Client: The target is the LpdD-like chaperone-like domain-containing protein from Clostridium: MIQINRKLNRIEIQLVAFDMGKDICIILTGGEAHLGSVTIGIQDYSPETFPIGTHKEYVITEMLGEILKKRYSGNFAICCGIHLDNITKEEISDITSLSCQMVEEMCLQLKMKE

The starting binder is a nanobody, numbered sequentially like the target: QVQLVESGGGSVQPGESLRLSCQASGRDFTIIRMAWYRQAPGKQRELVARIFGGSIISYGDSAWGRFTISRDNTRNTVYLQMTSLNVEDTAVYYCNGFIVDEDSEDFGDEYWGRGTQVTVSS

A model of the two together, with the target as the first chain:
Amino acid sequence: MIQINRKLNRIEIQLVAFDMGKDICIILTGGEAHLGSVTIGIQDYSPETFPIGTHKEYVITEMLGEILKKRYSGNFAICCGIHLDNITKEEISDITSLSCQMVEEMCLQLKMKE
Amino acid sequence: QVQLVESGGGSVQPGESLRLSCQASGRDFTIIRMAWYRQAPGKQRELVARIFGGSIISYGDSAWGRFTISRDNTRNTVYLQMTSLNVEDTAVYYCNGFIVDEDSEDFGDEYWGRGTQVTVSS
């Protein structure tokens, strides 16, 4: 199990990754946790994203799916739910950048286990 | 309120190149993702390329190896460099942006341009 935490002002994001043999399940949460989007990567296919209701975290899971497709050879699932009341444009940008950094760090940790 | 305006379309012969541009304009917005889609006559709209920030890029199957997406953040402009064009690339090309403005409570909304025609014929 890999756990990565990032804090920037009121933004607190946690990434938890669980091994499922060669595959991996990733949970990315912040603020009031929920399920806003799932992106699934299957070897030899483009990642596929499933937004939940009207939630917009699909932009995050889509982006992270592209990173993982390039860096990880197994199948993956990325689940994301991040909610902050009265979120600002700057905070949305920060969450996007932090999410990228956290997945990149996760990939480095996975590579070191090989 | 954000507007996306495409340019650079036109008619070319097979094997030639074109560069499409899409400029975002408006007040007080942040671009999260930009993308190019296309729709050929009688076909469904398909993803050509997308870019998150400046470096996370993916291509649709039809574009891989021939097209390059890039972004100029100082001009809020995204480009699609198309090379080795063939008749099957004939389509209307649409700019798409996932963009945050001052009214967003979530991660933003999608915006679409009106499209620019690309025609490849002998």

Consultant: All structures and binding effects here are computed predictions, not experimental findings.

Client: The binder's Val100 rests against target Lys89 and Ile92, and its Phe107 against target Lys56, Glu57, Ile82, Ile92 and Ile95. Are valine 100 to proline and phenylalanine 107 to tyrosine expected to increase affinity?

Consultant: No; a large decrease is expected, with no reliable pose. Proline may distort the CDR3 loop, or tyrosine's hydroxyl may suit those greasy surroundings poorly.

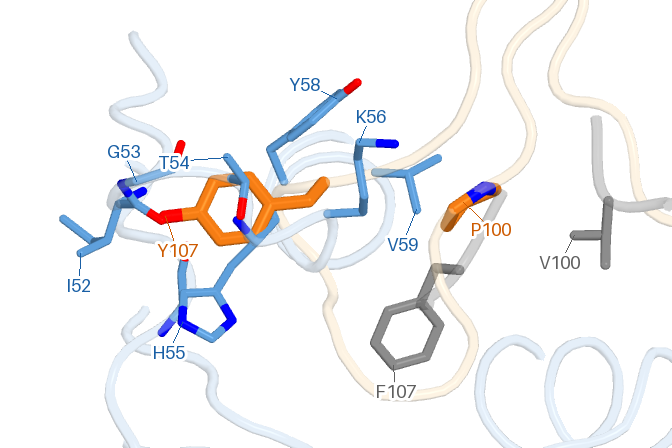
Valine 100 to proline and phenylalanine 107 to tyrosine, overlaid on the earlier pose near target Lys56, Tyr58 and Val59, with old side chains gray, new ones orange and target residues blue. Each close-up shows one of several predicted models, with close polar atoms joined by dashes; a bond that most other predictions lack is treated as absent in the text.

Client: Arg33 forms a salt bridge with target Glu62, and Phe52 lies against target Glu62 and Met63. Are arginine 33 to histidine and phenylalanine 52 to leucine predicted to be favourable or unfavourable?

Consultant: Strongly unfavourable, and the binder cannot be placed confidently. Histidine is shorter and mostly uncharged, and leucine offers less surface, so both contacts may suffer.

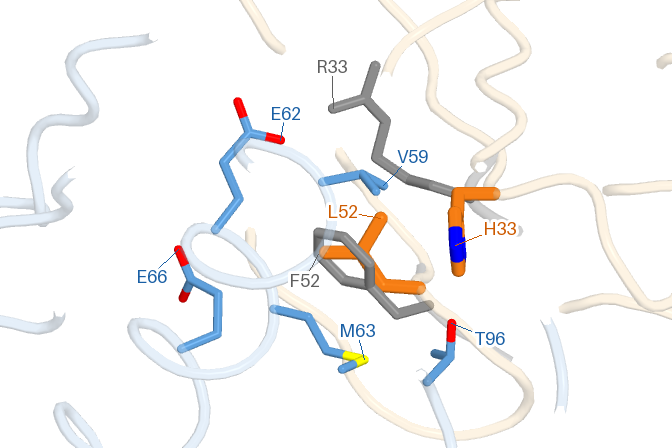
Arginine 33 to histidine and phenylalanine 52 to leucine, overlaid on the earlier pose near target Glu62 and Met63.

Client: Ile56 touches target Met63 and Ile67. Asp106 hydrogen-bonds to the backbone of target Lys56 but sits near the like-charged Glu57. With isoleucine 56 to valine and aspartate 106 to glycine, is predicted binding worse?

Consultant: No, it is about equivalent. Valine keeps both contacts and adds target Glu66, while glycine only grazes target Ile87 and Ile92. Relief from repulsion may offset the lost bond. The starting design stays.

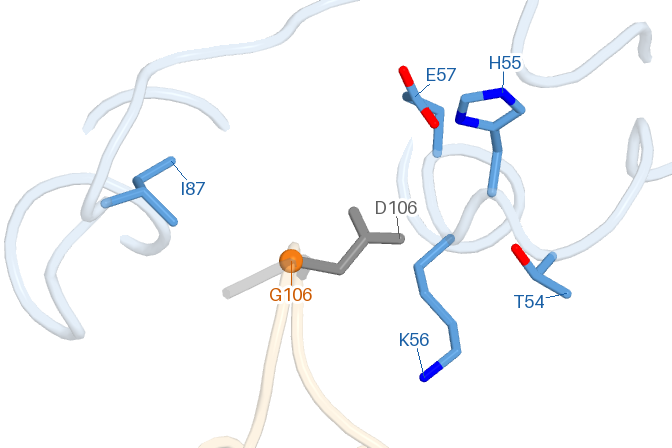
Aspartate 106 to glycine, near target Lys56, Glu57 and Ile87.

Client: Returning to Arg33's salt bridge and Phe107's hydrophobic contacts, does the model tolerate arginine 33 to tyrosine with phenylalanine 107 to tyrosine?

Consultant: No, predicted affinity is lost. Tyr107 keeps most contacts and hydrogen-bonds to the backbone of target Ile82. Tyr33 leans on target Val59, and giving up the Glu62 bridge is a plausible cost.

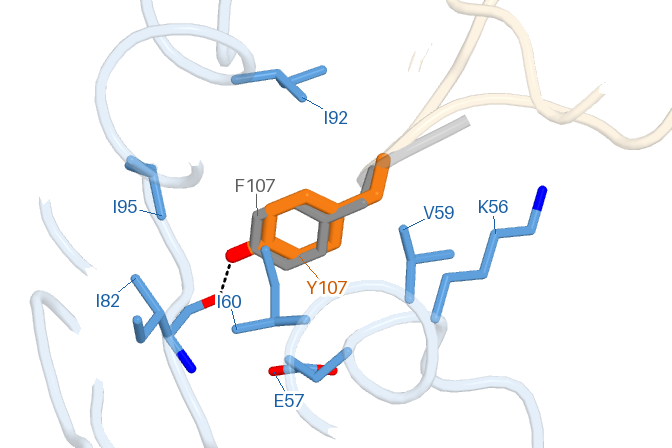
Phenylalanine 107 to tyrosine, among target Lys56, Ile82, Ile92 and Ile95.

Client: Asp109 pairs with target Lys56, and Glu110 brushes target Tyr58. Is modelled binding enhanced by aspartate 109 to tryptophan and glutamate 110 to isoleucine?

Consultant: No, it is greatly diminished, with no dependable pose. Two hydrophobic side chains probably cannot replace acids beside that lysine.

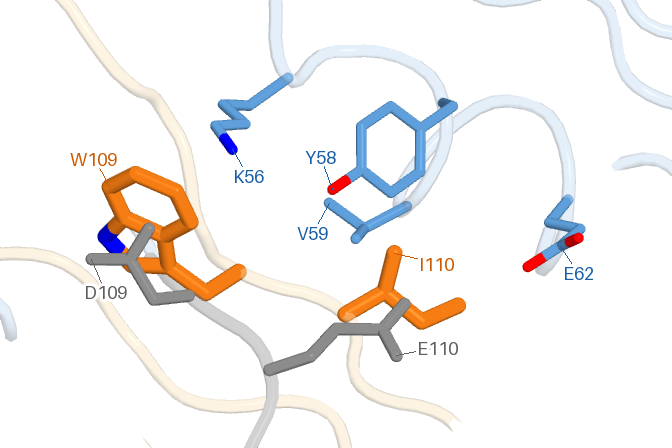
Aspartate 109 to tryptophan and glutamate 110 to isoleucine, near target Lys56 and Tyr58.

Client: Ile56 sits on target Met63 and Ile67, and Phe98 on target Lys56, Tyr58 and Val59. Should we expect higher affinity from isoleucine 56 to tyrosine and phenylalanine 98 to methionine?

Consultant: No; a large decrease is expected. Tyr56 reaches target Cys100 and hydrogen-bonds to Glu104 but leaves Met63, while Met98 loses target Lys56. The abandoned contacts may matter more than the new ones.

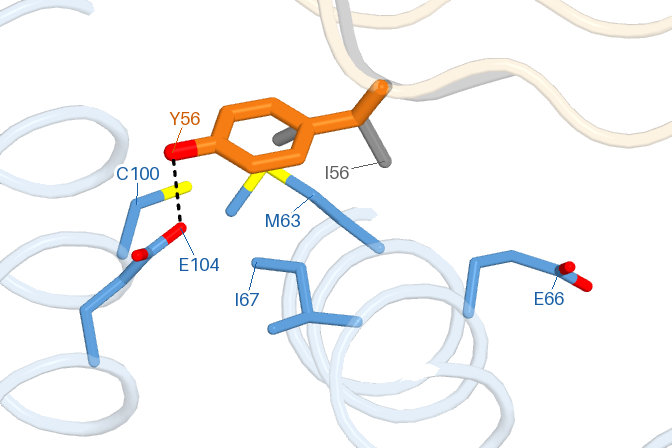
Isoleucine 56 to tyrosine, near target Met63, Ile67, Cys100 and Glu104.

Client: Gly53 has no steady partner, and Glu102 only skims target Lys89. What is the prediction for glycine 53 to glutamine with glutamate 102 to aspartate?

Consultant: Favourable, making this the best design so far. Gln53 hydrogen-bonds to target Ser93, including its backbone, and Ser97, and lies against Thr96. Asp102 forms a salt bridge with target Lys89. Both plausibly help, the long amide by reaching a previously unused polar patch.

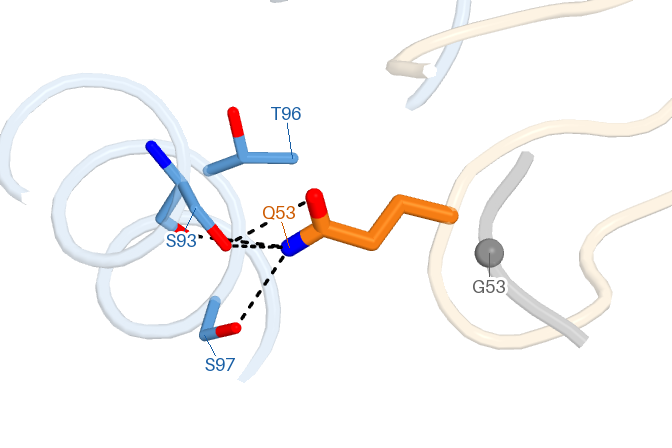
Glycine 53 to glutamine, beside target Ser93, Thr96 and Ser97.

Client: In that design, Asp28 hardly meets target Lys89, and Ile56 still touches target Met63 and Ile67. Is the variant with aspartate 28 to serine and isoleucine 56 to valine predicted to bind worse?

Consultant: No, it is better, and both substitutions carry forward. Ser28 hydrogen-bonds to target Lys89, and Val56 keeps the same partners. The new bond may explain the gain, though it is not tested alone.

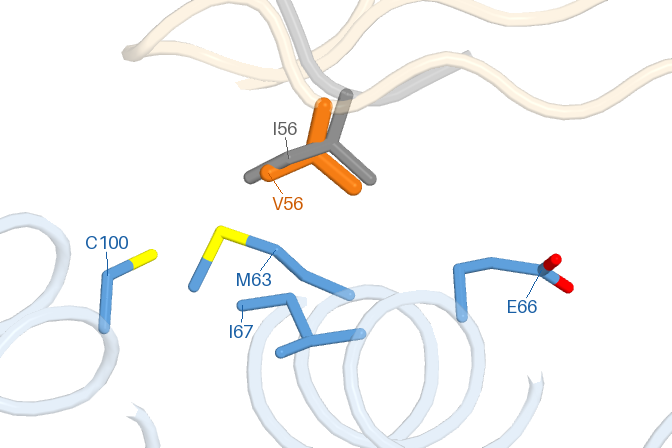
Isoleucine 56 to valine, near target Met63 and Ile67.

Client: Ile32 contacts target Val59 and Ile92, and Val100 contacts target Lys89 and Ile92. Are isoleucine 32 to valine and valine 100 to isoleucine tolerated in the model?

Consultant: No, much predicted affinity is lost. Val32 no longer reaches target Ile92, and Ile100 finds no new partner. The fit may be tight, but these small contact changes hardly explain so large a drop.

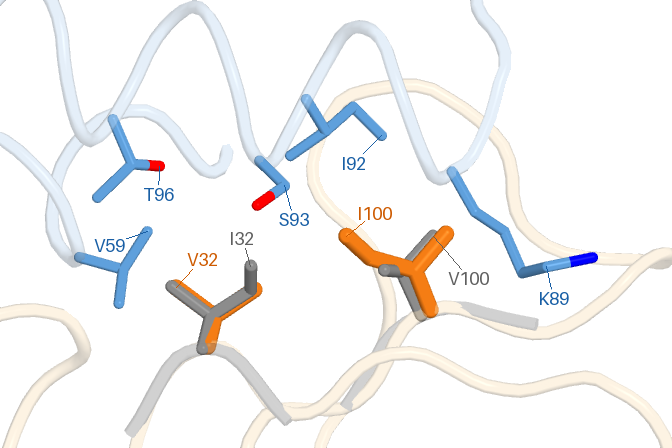
Isoleucine 32 to valine and valine 100 to isoleucine, near target Val59, Lys89 and Ile92.

Client: Gln53 bonds to target Ser93 and Ser97, and Asp106 rests on target Lys56. Do glutamine 53 to serine and aspartate 106 to glutamine enhance predicted binding?

Consultant: No, it is greatly diminished. Ser53 makes no lasting contact, probably being too short, and Gln106 leaves target Lys56 to graze His83, Ile87 and Ile92.

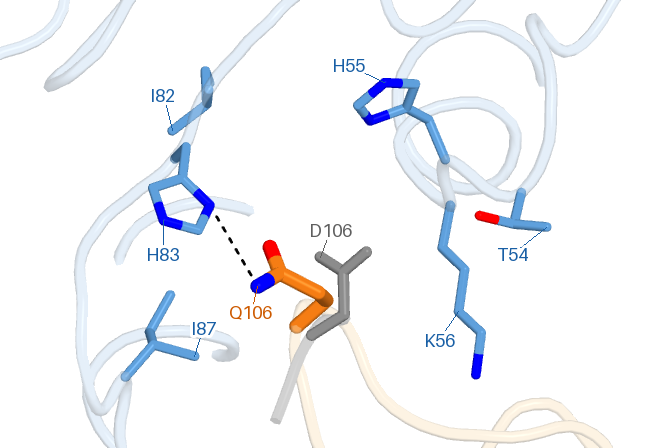
Aspartate 106 to glutamine, near target Lys56, His83 and Ile87.

Client: Besides Gln53's serine contacts, Glu110 now hydrogen-bonds to target Tyr58. Are glutamine 53 to threonine and glutamate 110 to leucine expected to raise affinity?

Consultant: No; a large decrease is expected, and no convincing pose emerges. Threonine probably lacks the reach, and leucine's side chain cannot hydrogen-bond.

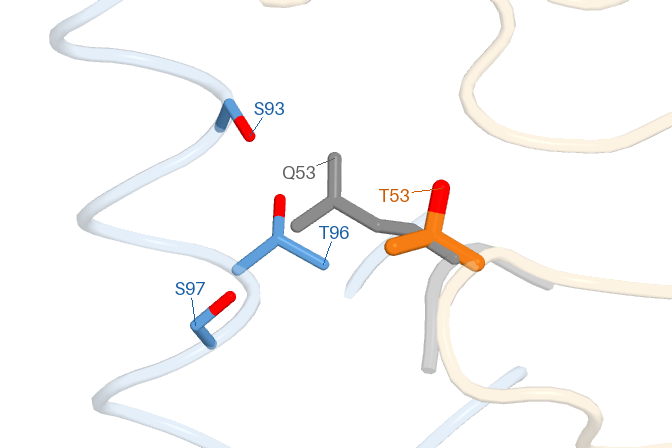
Glutamine 53 to threonine, near target Ser93, Thr96 and Ser97.

Client: Asp106 touches target Lys56, and Gly108 makes a backbone hydrogen bond to it. Do aspartate 106 to tyrosine and glycine 108 to asparagine look favourable or unfavourable in the model?

Consultant: Strongly unfavourable. Neither new residue holds a steady contact, Phe107 loses target Ile82, and Glu110 loses its bond to target Tyr58. This suggests the loop has shifted.

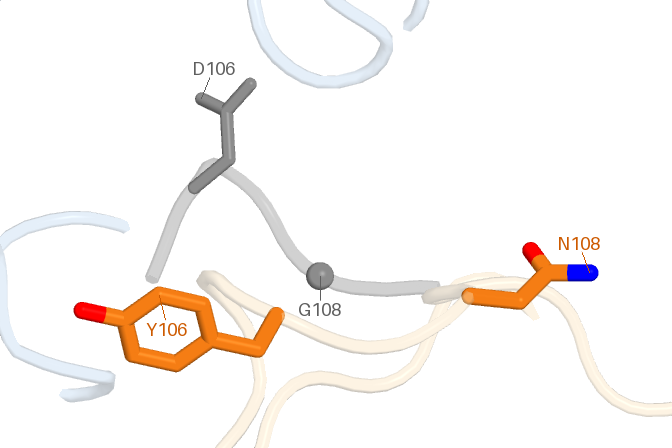
Aspartate 106 to tyrosine and glycine 108 to asparagine, with the old binder overlaid on the new pose and no target residue close enough to draw.

Client: Arg33 still pairs with target Glu62, and Asp106 touches target Lys56. With arginine 33 to alanine and aspartate 106 to threonine, is predicted binding worse than for the best design so far?

Consultant: Yes, far worse. Both new residues make only glancing contacts, and Arg50 also loses its salt bridge to target Glu66. The target's acidic patch probably needs its positive partners.

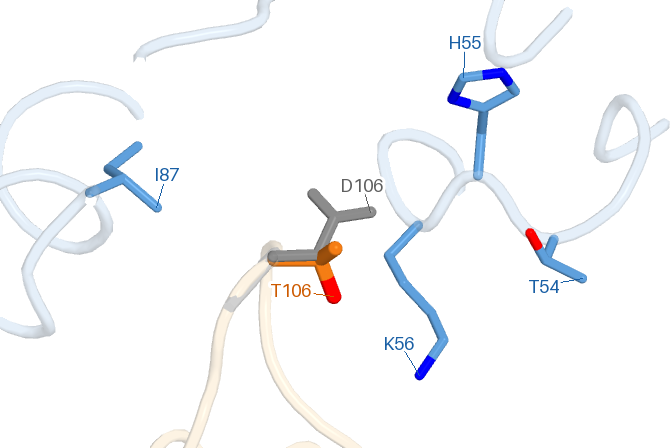
Aspartate 106 to threonine, near target Lys56 and Ile87.

Client: Taking Gln53 at the target's serines and Asp106 at its Lys56 again, is glutamine 53 to glycine with aspartate 106 to threonine predicted to be tolerated?

Consultant: No, affinity falls sharply in the model. Gly53 loses the whole hydrogen-bond network, Thr106 scarcely touches the target, and Gly108 loses its bond to target Lys56. This fits a need for glutamine, although threonine may share the cost.

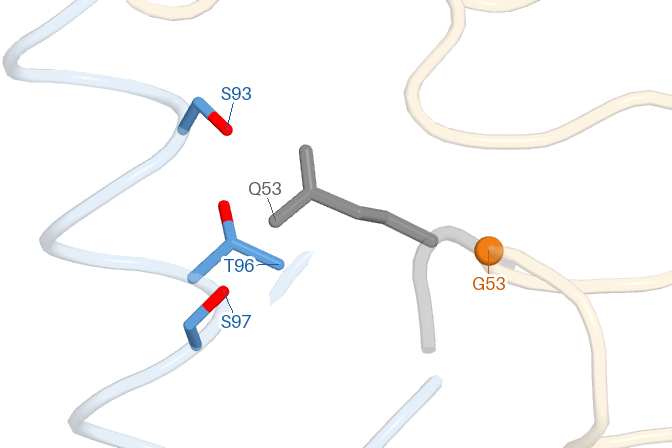
Glutamine 53 to glycine, near target Ser93, Thr96 and Ser97.

Client: Thr30 lightly touches target Lys89 and Ser93, and Arg33 bridges to target Glu62. Is modelled binding enhanced by threonine 30 to isoleucine and arginine 33 to lysine?

Consultant: Yes, enhanced, and this becomes the best design so far. Ile30 settles against target Lys89, Glu90 and Ser93, Lys33 preserves the bridge, and Asp106 regains its bond to the backbone of target Lys56. Extra packing with the charge retained is a likely reason.

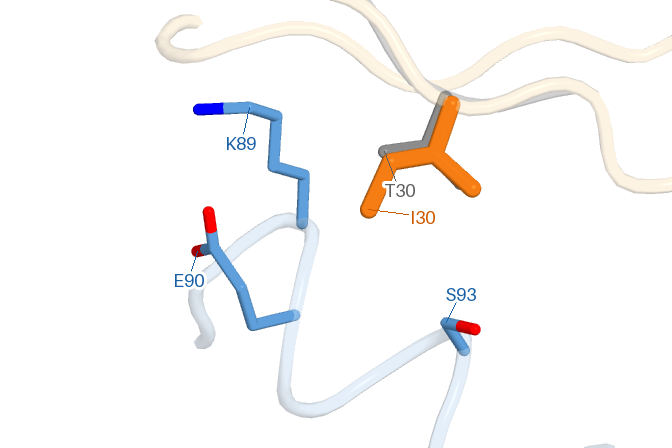
Threonine 30 to isoleucine, beside target Lys89, Glu90 and Ser93.

Client: Phe98 lies on target Lys56, Tyr58 and Val59, and Asp106 has that backbone bond. Is an affinity increase expected from phenylalanine 98 to tyrosine and aspartate 106 to tyrosine?

Consultant: No; a decrease is expected. Tyr98 trades packing against target Lys56 for a bond to its backbone, while Tyr106 leaves it for target His83. A looser hold on that lysine may be responsible.

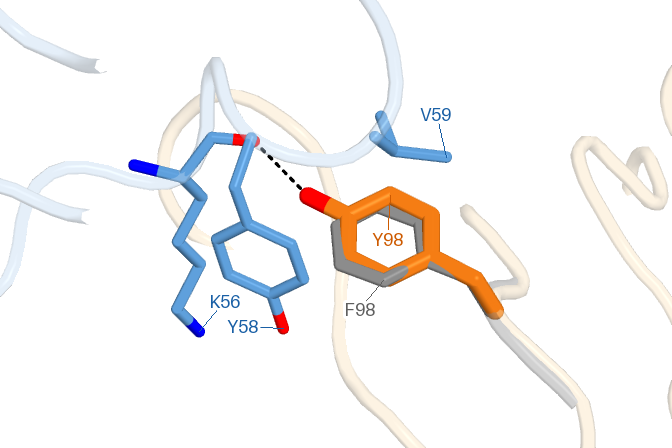
Phenylalanine 98 to tyrosine, beside target Lys56, Tyr58 and Val59.

Client: Phe52 covers target Val59, Glu62 and Met63, and Val56 touches target Met63 and Ile67. How do phenylalanine 52 to glycine and valine 56 to isoleucine fare in the predictions?

Consultant: Very unfavourably. Gly52 has no stable contact, Ile56 swaps target Met63 for Cys100, and Arg50 loses its bridge to target Glu62. Since isoleucine served in earlier designs, the missing ring is the likelier cause.

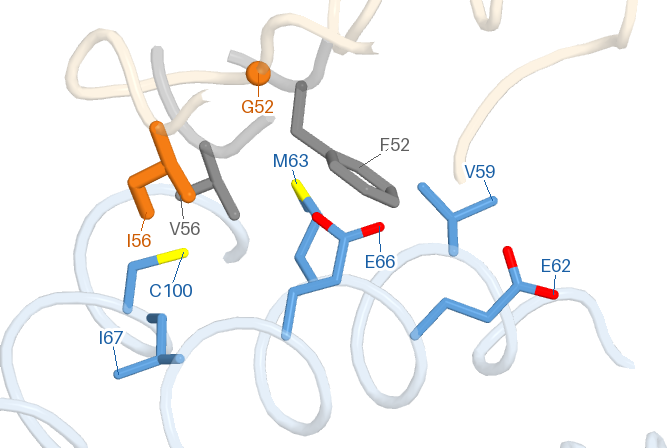
Phenylalanine 52 to glycine and valine 56 to isoleucine, near target Val59, Glu62, Met63 and Ile67.

Client: Ile30 rests on target Lys89, Glu90 and Ser93, and Gly108's backbone bonds to target Lys56. Is the variant with isoleucine 30 to glutamate and glycine 108 to tryptophan predicted to bind worse?

Consultant: Yes, much worse. Glu30 brings a negative charge close to target Glu90. Trp108 keeps the backbone bond and adds packing, but Asp106 loses target Lys56. Repulsion and crowding may both contribute.

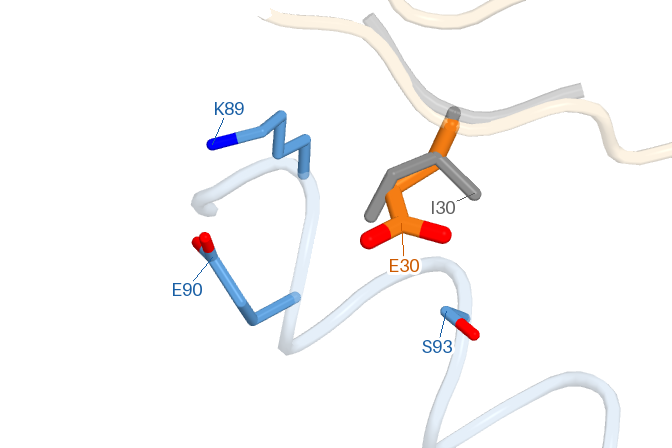
Isoleucine 30 to glutamate, beside target Lys89, Glu90 and Ser93.

Client: Ile57's backbone bonds to target Lys70, and Glu110 bonds to target Tyr58. Does the model tolerate isoleucine 57 to tryptophan and glutamate 110 to methionine?

Consultant: No, predicted affinity is lost. Trp57 keeps its bond and leans on target Lys70, but Met110 only brushes target Tyr58, and Asp106 loses its backbone bond. The added packing apparently cannot repay those losses.

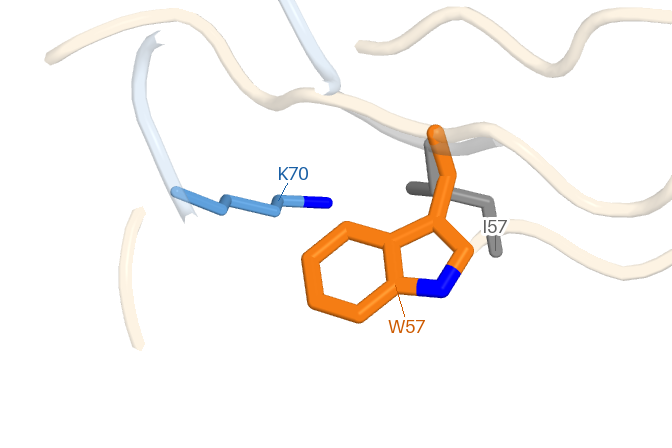
Isoleucine 57 to tryptophan, beside target Lys70.

Client: Which design is best overall?

Consultant: The one carrying Ser28, Ile30, Lys33, Gln53, Val56 and Asp102, predicted to bind far better than the start, with a confidently modelled interface: QVQLVESGGGSVQPGESLRLSCQASGRSFIIIKMAWYRQAPGKQRELVARIFQGSVISYGDSAWGRFTISRDNTRNTVYLQMTSLNVEDTAVYYCNGFIVDDDSEDFGDEYWGRGTQVTVSS

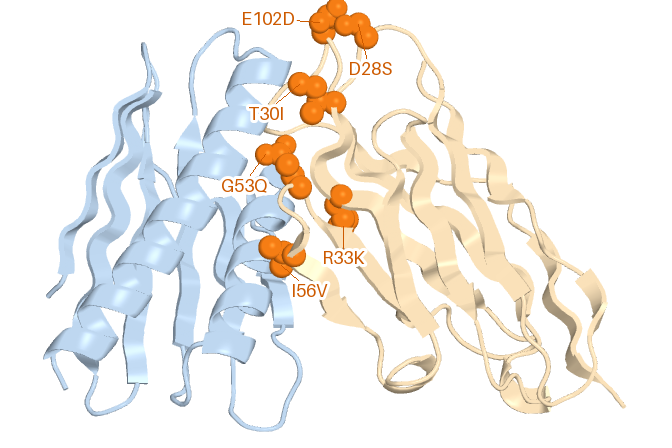
The whole final complex, with the target pale blue, the binder pale orange and side chains that differ from the start as orange spheres.

Client: What does this target want from a binder?

Consultant: The predictions favour positive charges at binder positions 33 and 50, facing target Glu62 and Glu66, and acids at 102 and 109, facing target Lys89 and Lys56. They favour long, polar Gln53 for target Ser93 and Ser97, Ser28 for target Lys89, and Glu110 for target Tyr58.

Packing comes from phenylalanines at binder positions 52, 98 and 107 and branched hydrophobic residues at 30, 32, 56 and 100, against a target surface that includes Val59, Met63, Ile67 and Ile92. Glycine at 108 and aspartate or possibly glycine at 106 seem to suit the loop beside target Lys56.

Substitutions came in pairs, so individual credit is uncertain, but the predictions argue against removing the charge at 33, shortening 53, shrinking 52, placing an acid at 30 or adding bulk at 106 and 108.